User: How can a small helical protein grip a site that mixes cysteine-rich loops, exposed methionines and acidic side chains? The target is a ferredoxin from Gammaproteobacteria.

Target sequence: MKQITVTDMQGQTREVEINPGWSLMELLRENDYDEILAMCGGACSCATCHVHIRNADQLKLPPVEEDEEMLLMTTEAYDAERSRLSCQIPMTEAMDGMQVQIVEMD

Starting binder: SRLVRVLRRNIRRYKGEDELIMLFQMSKMNLLAVERGEKDKLRRMFDKQSRRITDFAEREIPQYLPLVREVIDEVRDAVDEWLAQN

Here is the predicted structure of the unmutated complex.
């Protein structure tokens, strides 16, 4: 079973099974992470799906596109090594062991 | 510059406005690009964001479409002016 771990803002960690073909945002919302608001429906315009991926350097993630990077850089929780918009990450089985941290939205 | 004043005003005005969050975030992105002197990035990001926001407003918040267009038009004029001067 391929899975990620998700840590909420209260520090509670859950293992979540990967559903290939879903975005990370969809996976989080389907697993009741309501902090992921997804106000723009994944259009990369609103940063409401911002997460930290704590072990990003150990994974082969899609590259951070120009507008994703700029949007993330405007947020208080921005971390150049860890910040991603979860709507921009299609889940694959190679992402087994991804460590996701829910971050506070501005 | 006028662009900076407009962007800062929009950031203040739209902060915390859930239905208009995209205007807040567009303004922050554009201001960052201006502060970094990234002219080509500003042009590309603004054009892309103005289309996305207008399309979203038409579909999801049509009561705000006139406001969205007015805000985007004002920013576009300021972006065009800023790019012509820099």
């Amino acid at each position: 079973m391929k899975q990620i771990t998700v840590t909420d803002m209260q520090g509670q960690t859950r293992e979540v099974e990967i559903n290939p073909g879903w975005s990370l945002m969809e996976l989080l919302r389907e697993n009741d992470y309501d902090e992921i608001l997804a106000m723009c429906g994944g259009a990369c315009s609103c940063a409401t799906c911002h997460v930290h991926i704590r072990n990003a350097d150990q994974l082969k993630l899609p590259p951070v596109e120009e507008d994703e990077e700029m949007l993330l850089m405007t947020t208080e929780a921005y971390d150049a090594e860890r910040s991603r918009l979860s709507c921009q990450i299609p889940m694959t089985e190679a992402m087994d062991g991804m460590q996701v941290q829910i971050v506070e939205m501005d | 510059s006028r662009l900076v004043r407009v962007l800062r005003r929009n950031i203040r005005r739209y902060k915390g406005e859930d239905e208009l969050i995209m205007l807040f975030q567009m303004s922050k992105m554009n201001l960052l690009a201006v502060e970094r002197g990234e002219k080509d990035k500003l042009r590309r990001m603004f054009d892309k964001q103005s289309r996305r926001i207008t399309d979203f407003a038409e579909r999801e918040i049509p009561q705000y479409l006139p406001l969205v267009r007015e805000v985007i038009d004002e920013v576009r004029d300021a972006v065009d002016e800023w790019l012509a001067q820099n």

Reply: It has to cover greasy surface while accommodating the charges beside it. All structures and binding effects here are computed, and none has been tested experimentally.

User: Binder Leu32, in helix 2, rests against the target's Met70 and Met73. What does L32K do?

Reply: The modelled interaction gets weaker, and the variant has no reliable pose. A charged tip probably suits these methionines poorly.

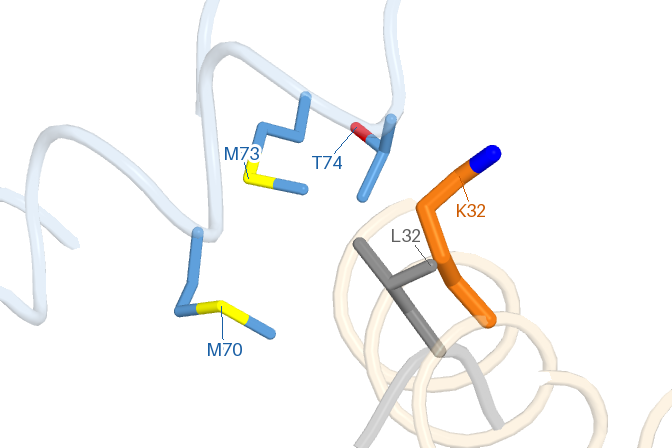
L32K near target Met70, Met73 and Thr74, with the old side chain gray, the new one orange and target residues blue. Each close-up shows one of several predicted models, with close polar atoms joined by dashes; some don't hold up in repeat predictions, and the text doesn't count them.

User: Binder Arg52, in helix 3, hydrogen-bonds to the target's Ala43 and Cys44 backbone and pairs with Asp67. What about R52K?

Reply: It ranks about level, so arginine stays. Lysine keeps the Ala43 bond and the salt bridge, apparently enough, while binder Asp18 gains contact with target Met39.

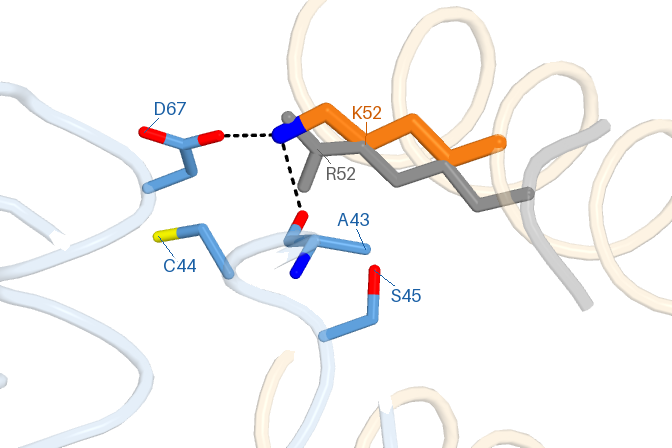
R52K near target Ala43, Cys44, Ser45 and Asp67.

User: One turn away, binder Lys48 lies against target Asp67 and forms a salt bridge with it. And K48R?

Reply: It is far superior by the score and becomes the best design so far. Arg48 bridges both Glu66 and Asp67, probably because its broad guanidinium group can span two carboxylates. Binder Gln49 also gains a hydrogen bond to Asp67, while Arg52 loses its bond to Cys44.

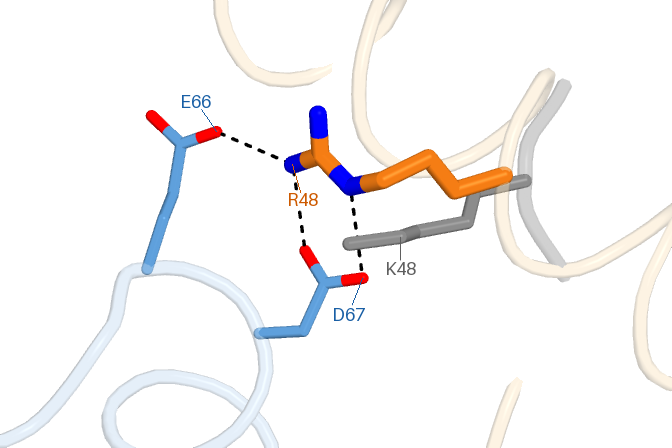
K48R near target Glu66 and Asp67.

User: Binder Arg69, in helix 4, has no lasting target contact. How does R69Y fare?

Reply: It is predicted to be tolerated, without gain, and is not kept. Tyrosine stays clear of the target too.

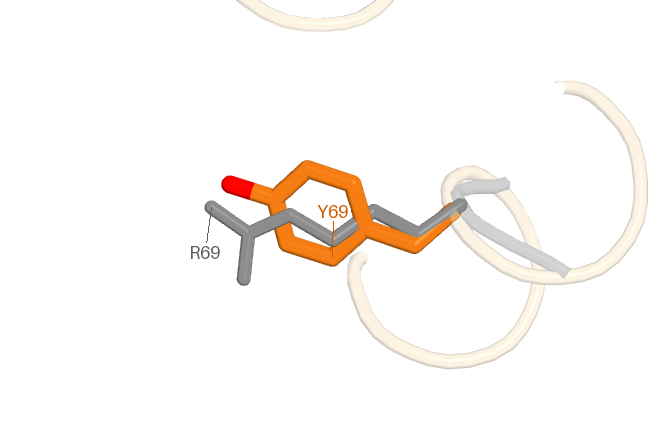
R69Y, with no target residue close enough to draw.

User: Binder Met45, in helix 3, touches target Met70. What happens with M45K?

Reply: It underperforms badly in silico, with no dependable pose. Lysine is similarly long, but probably brings charge where Met70 needs a nonpolar neighbor.

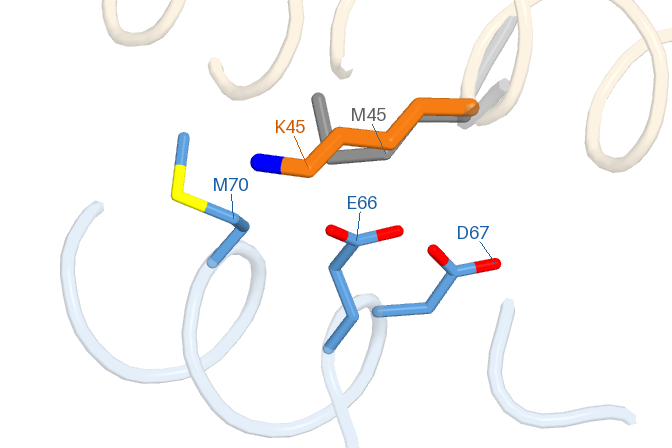
M45K laid onto the earlier design's pose, near target Glu66, Asp67 and Met70.

User: Binder Met29, in helix 2, contacts target Asp67, Met70 and Leu71. How about M29L?

Reply: The variant ranks much lower. Leucine keeps Met70 and Leu71 but misses Asp67, although binder Arg52 regains its Cys44 bond. Methionine's reach and unbranched shape may matter as much as its hydrophobicity.

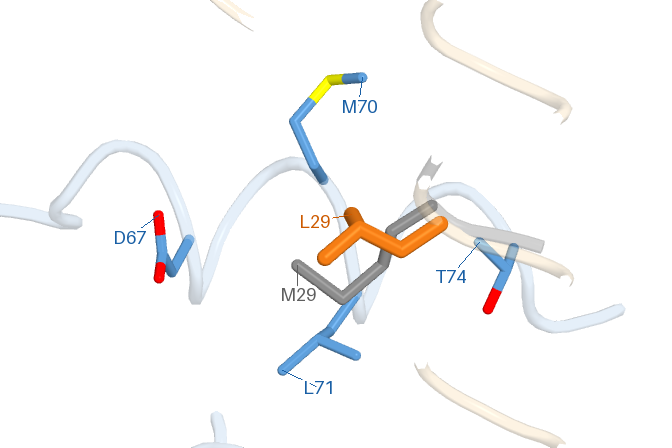
M29L near target Asp67, Met70, Leu71 and Thr74.

User: Back at binder Leu32, against target Met70 and Met73, what does L32N give?

Reply: It is predicted to be very damaging, and the placement becomes uncertain. Asparagine is neutral and near leucine's size, which suggests that polarity itself is unwelcome here.

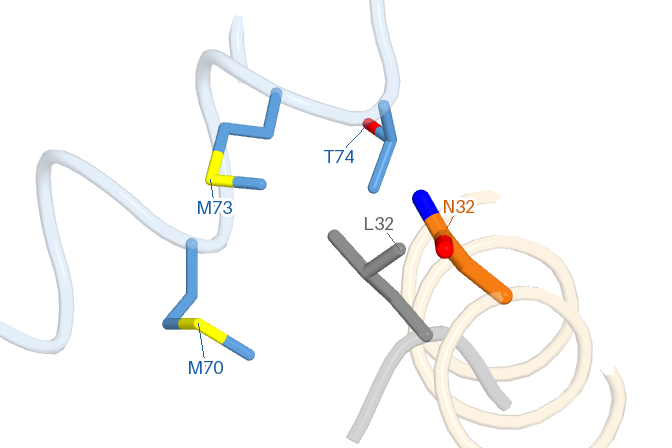
L32N near target Met70, Met73 and Thr74.

User: Binder Phe56, in helix 3, leans on target Cys40. What follows from F56D?

Reply: It is inferior by the score. Aspartate only grazes Ala43. Binder Met22 loses Cys40 and Ser45, and Gln49 loses a backbone bond to Cys44, though Ile21 picks up Cys46 and Arg52 touches Ala43. The ring probably helps seat the binder on this loop.

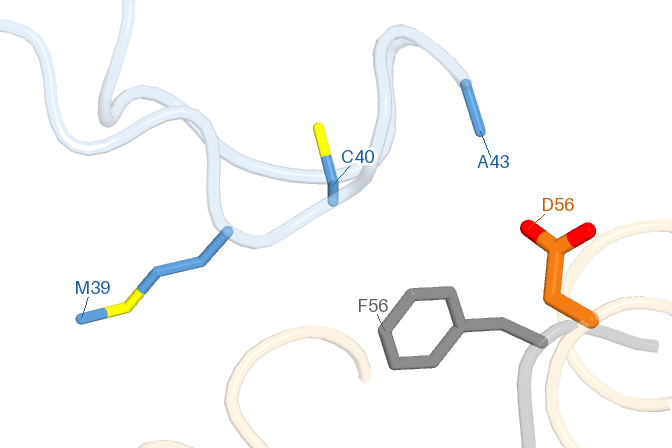
F56D near target Met39, Cys40 and Ala43.

User: Binder Lys28, in helix 2, touches target Thr74, hydrogen-bonds to its backbone and pairs with Asp106. And K28M?

Reply: The modelled interaction gets much weaker, and no convincing pose emerges. Methionine lacks the charged amine behind both polar contacts, a likely cause.

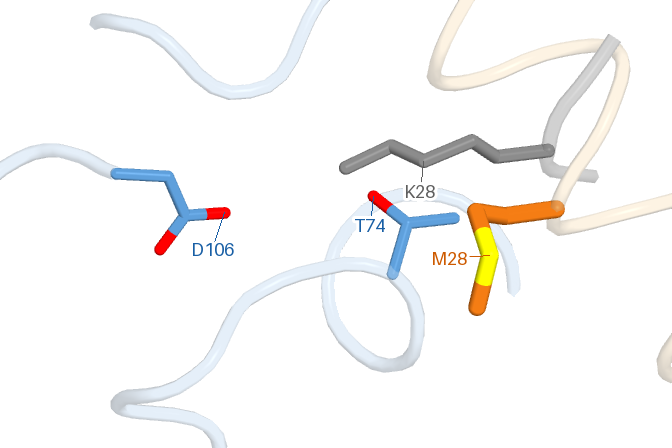
K28M near target Thr74 and Asp106.

User: Binder Arg48 bridges target Glu66 and Asp67. What does R48E do?

Reply: It ranks far lower, with no trustworthy arrangement of the complex. Glutamate would face two like charges, so repulsion plausibly replaces attraction.

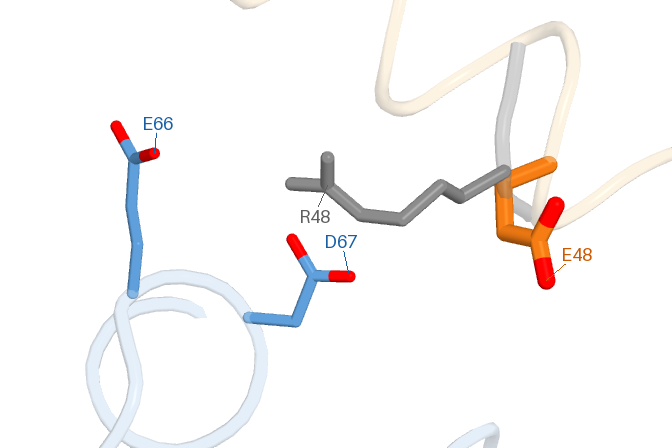
R48E near target Glu66 and Asp67.

User: Binder Gln25, in helix 2, sits against target Cys46 and Leu71. What about Q25S?

Reply: It outperforms in silico and, joining K48R, gives the best design so far. Serine retains only Cys46, so the contacts don't explain the gain. Perhaps a smaller residue fits more easily between the target's loop and helix.

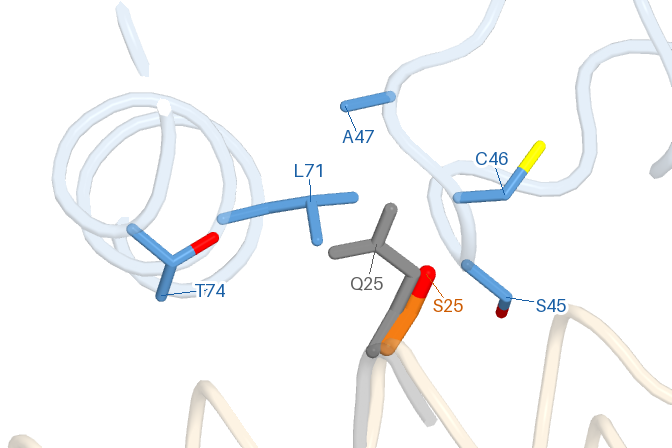
Q25S near target Ser45, Cys46, Ala47, Leu71 and Thr74.

User: Binder Leu32 now touches target Met70, Met73 and Thr74. How does L32R compare?

Reply: It is far inferior by the score. Arginine contacts both methionines and hydrogen-bonds to the Met73 backbone, and binder Arg52 bonds to Cys44 again, but position 32 loses Thr74. As with lysine and asparagine, a polar group seems a poor trade for leucine's hydrophobic fit.

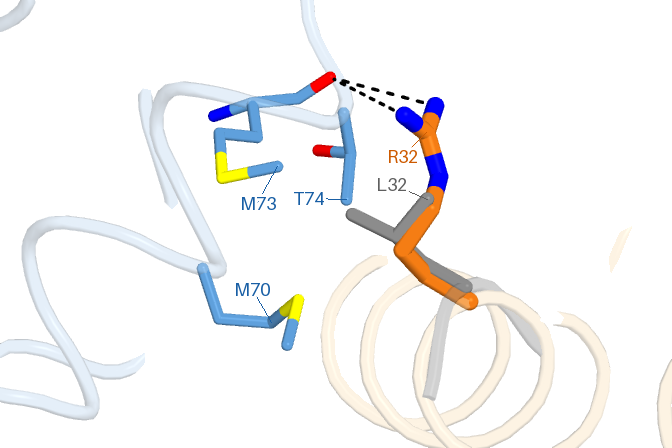
L32R near target Met70, Met73 and Thr74.

User: Binder Phe24, in helix 2, makes no persistent target contact. And F24Y?

Reply: The ranking hardly moves, and phenylalanine stays. The added hydroxyl finds no steady partner on the target.

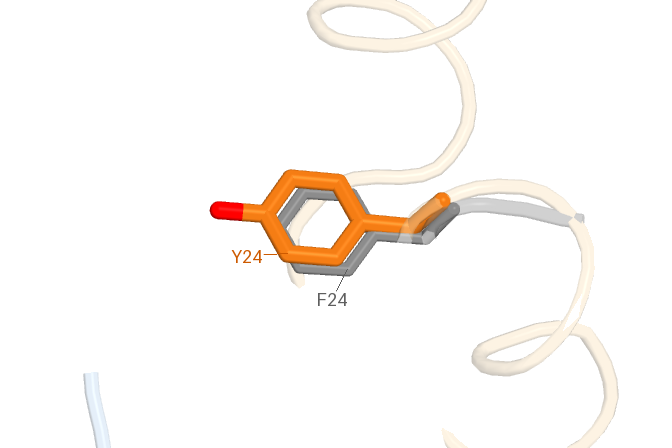
F24Y, with no target residue close enough to draw.

User: Binder Lys41, in helix 3, lies along target Glu66 and Met70. What does K41R bring?

Reply: It is predicted to be neutral and is not carried forward. Arginine keeps both contacts, adding a backbone hydrogen bond to Glu66 and salt bridges with Glu66 and Glu69. These may be too exposed to water to contribute much.

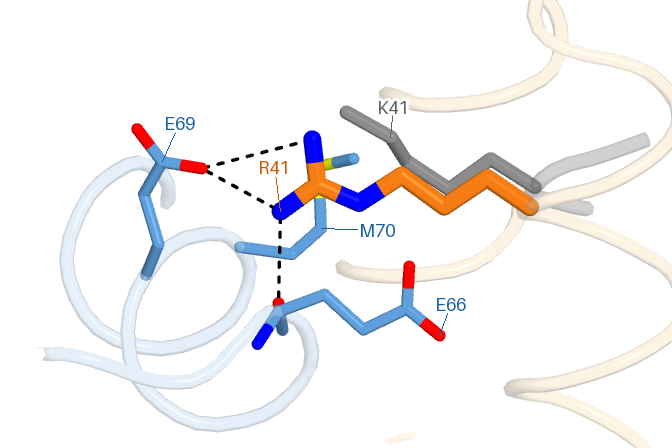
K41R near target Glu66, Glu69 and Met70.

User: Binder Arg52 currently pairs with target Asp67. What happens with R52H?

Reply: The modelled interaction gets far weaker. Histidine merely brushes Ala43 and Ser45, the salt bridge disappears, and binder Gln49 loses its Asp67 bond. It is probably too short and too weakly charged.

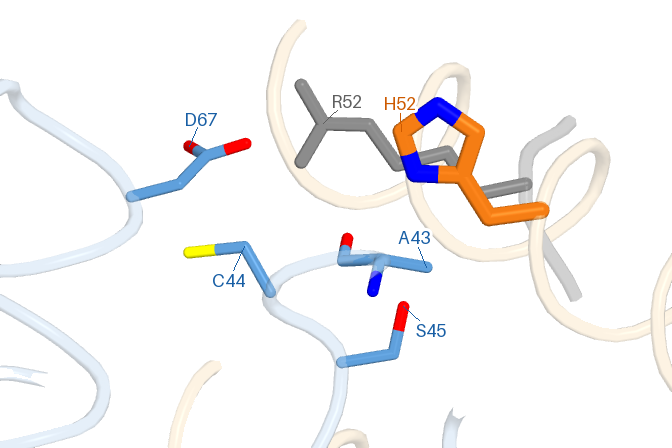
R52H near target Ala43, Cys44, Ser45 and Asp67.

User: With Arg52 paired to target Asp67, how does R52K fare now that the binder carries Arg48 and Ser25?

Reply: Again it ranks about level, and arginine stays. Lysine bonds to the Ala43 backbone without the salt bridge, suggesting that a long, positive side chain matters more than that particular pairing.

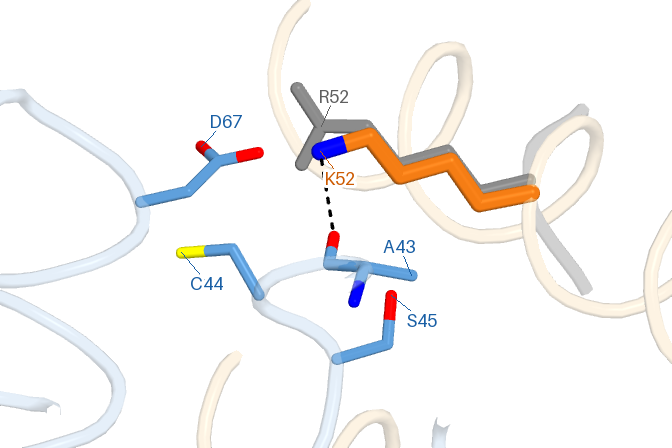
R52K near target Ala43, Cys44, Ser45 and Asp67.

User: Which design is best overall?

Reply: The one combining K48R and Q25S, which ranks far above the start and has a confidently predicted interface.

Final binder: SRLVRVLRRNIRRYKGEDELIMLFSMSKMNLLAVERGEKDKLRRMFDRQSRRITDFAEREIPQYLPLVREVIDEVRDAVDEWLAQN

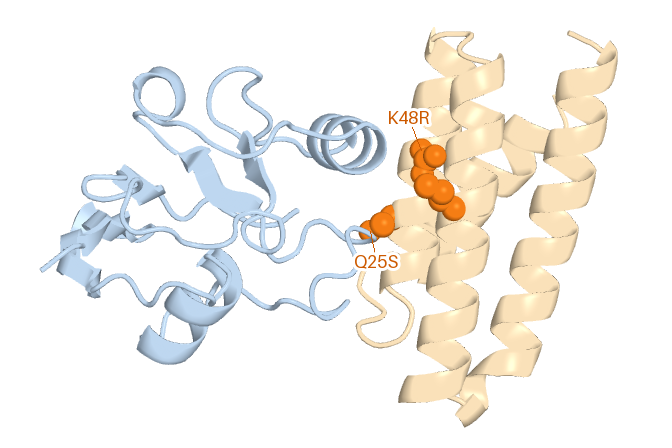
The final complex, with the target pale blue, the binder pale orange and side chains that differ from the start as orange spheres.

User: What does this target want from a binder?

Reply: The predictions favor hydrophobic cover for the target's Met70, Leu71 and Met73, supplied by binder Met29, Leu32 and Met45. They also favor positive charge facing its acids: Arg48 at Glu66 and Asp67, arginine or lysine at binder position 52, and Lys28 at Asp106.

Along the target's cysteine-rich loop, they favor a small serine at binder position 25 and the Phe56 ring against Cys40. Binder Ile21, Met22, Arg44 and Gln49 also make contacts, but are not varied here.

They disfavor polar residues at binder positions 32 and 45, acids at 48 and 56, leucine at 29, histidine at 52 and removing the charge at 28. Extra salt bridges at 41, or the mutations tried at noncontacting positions 24 and 69, bring no predicted gain.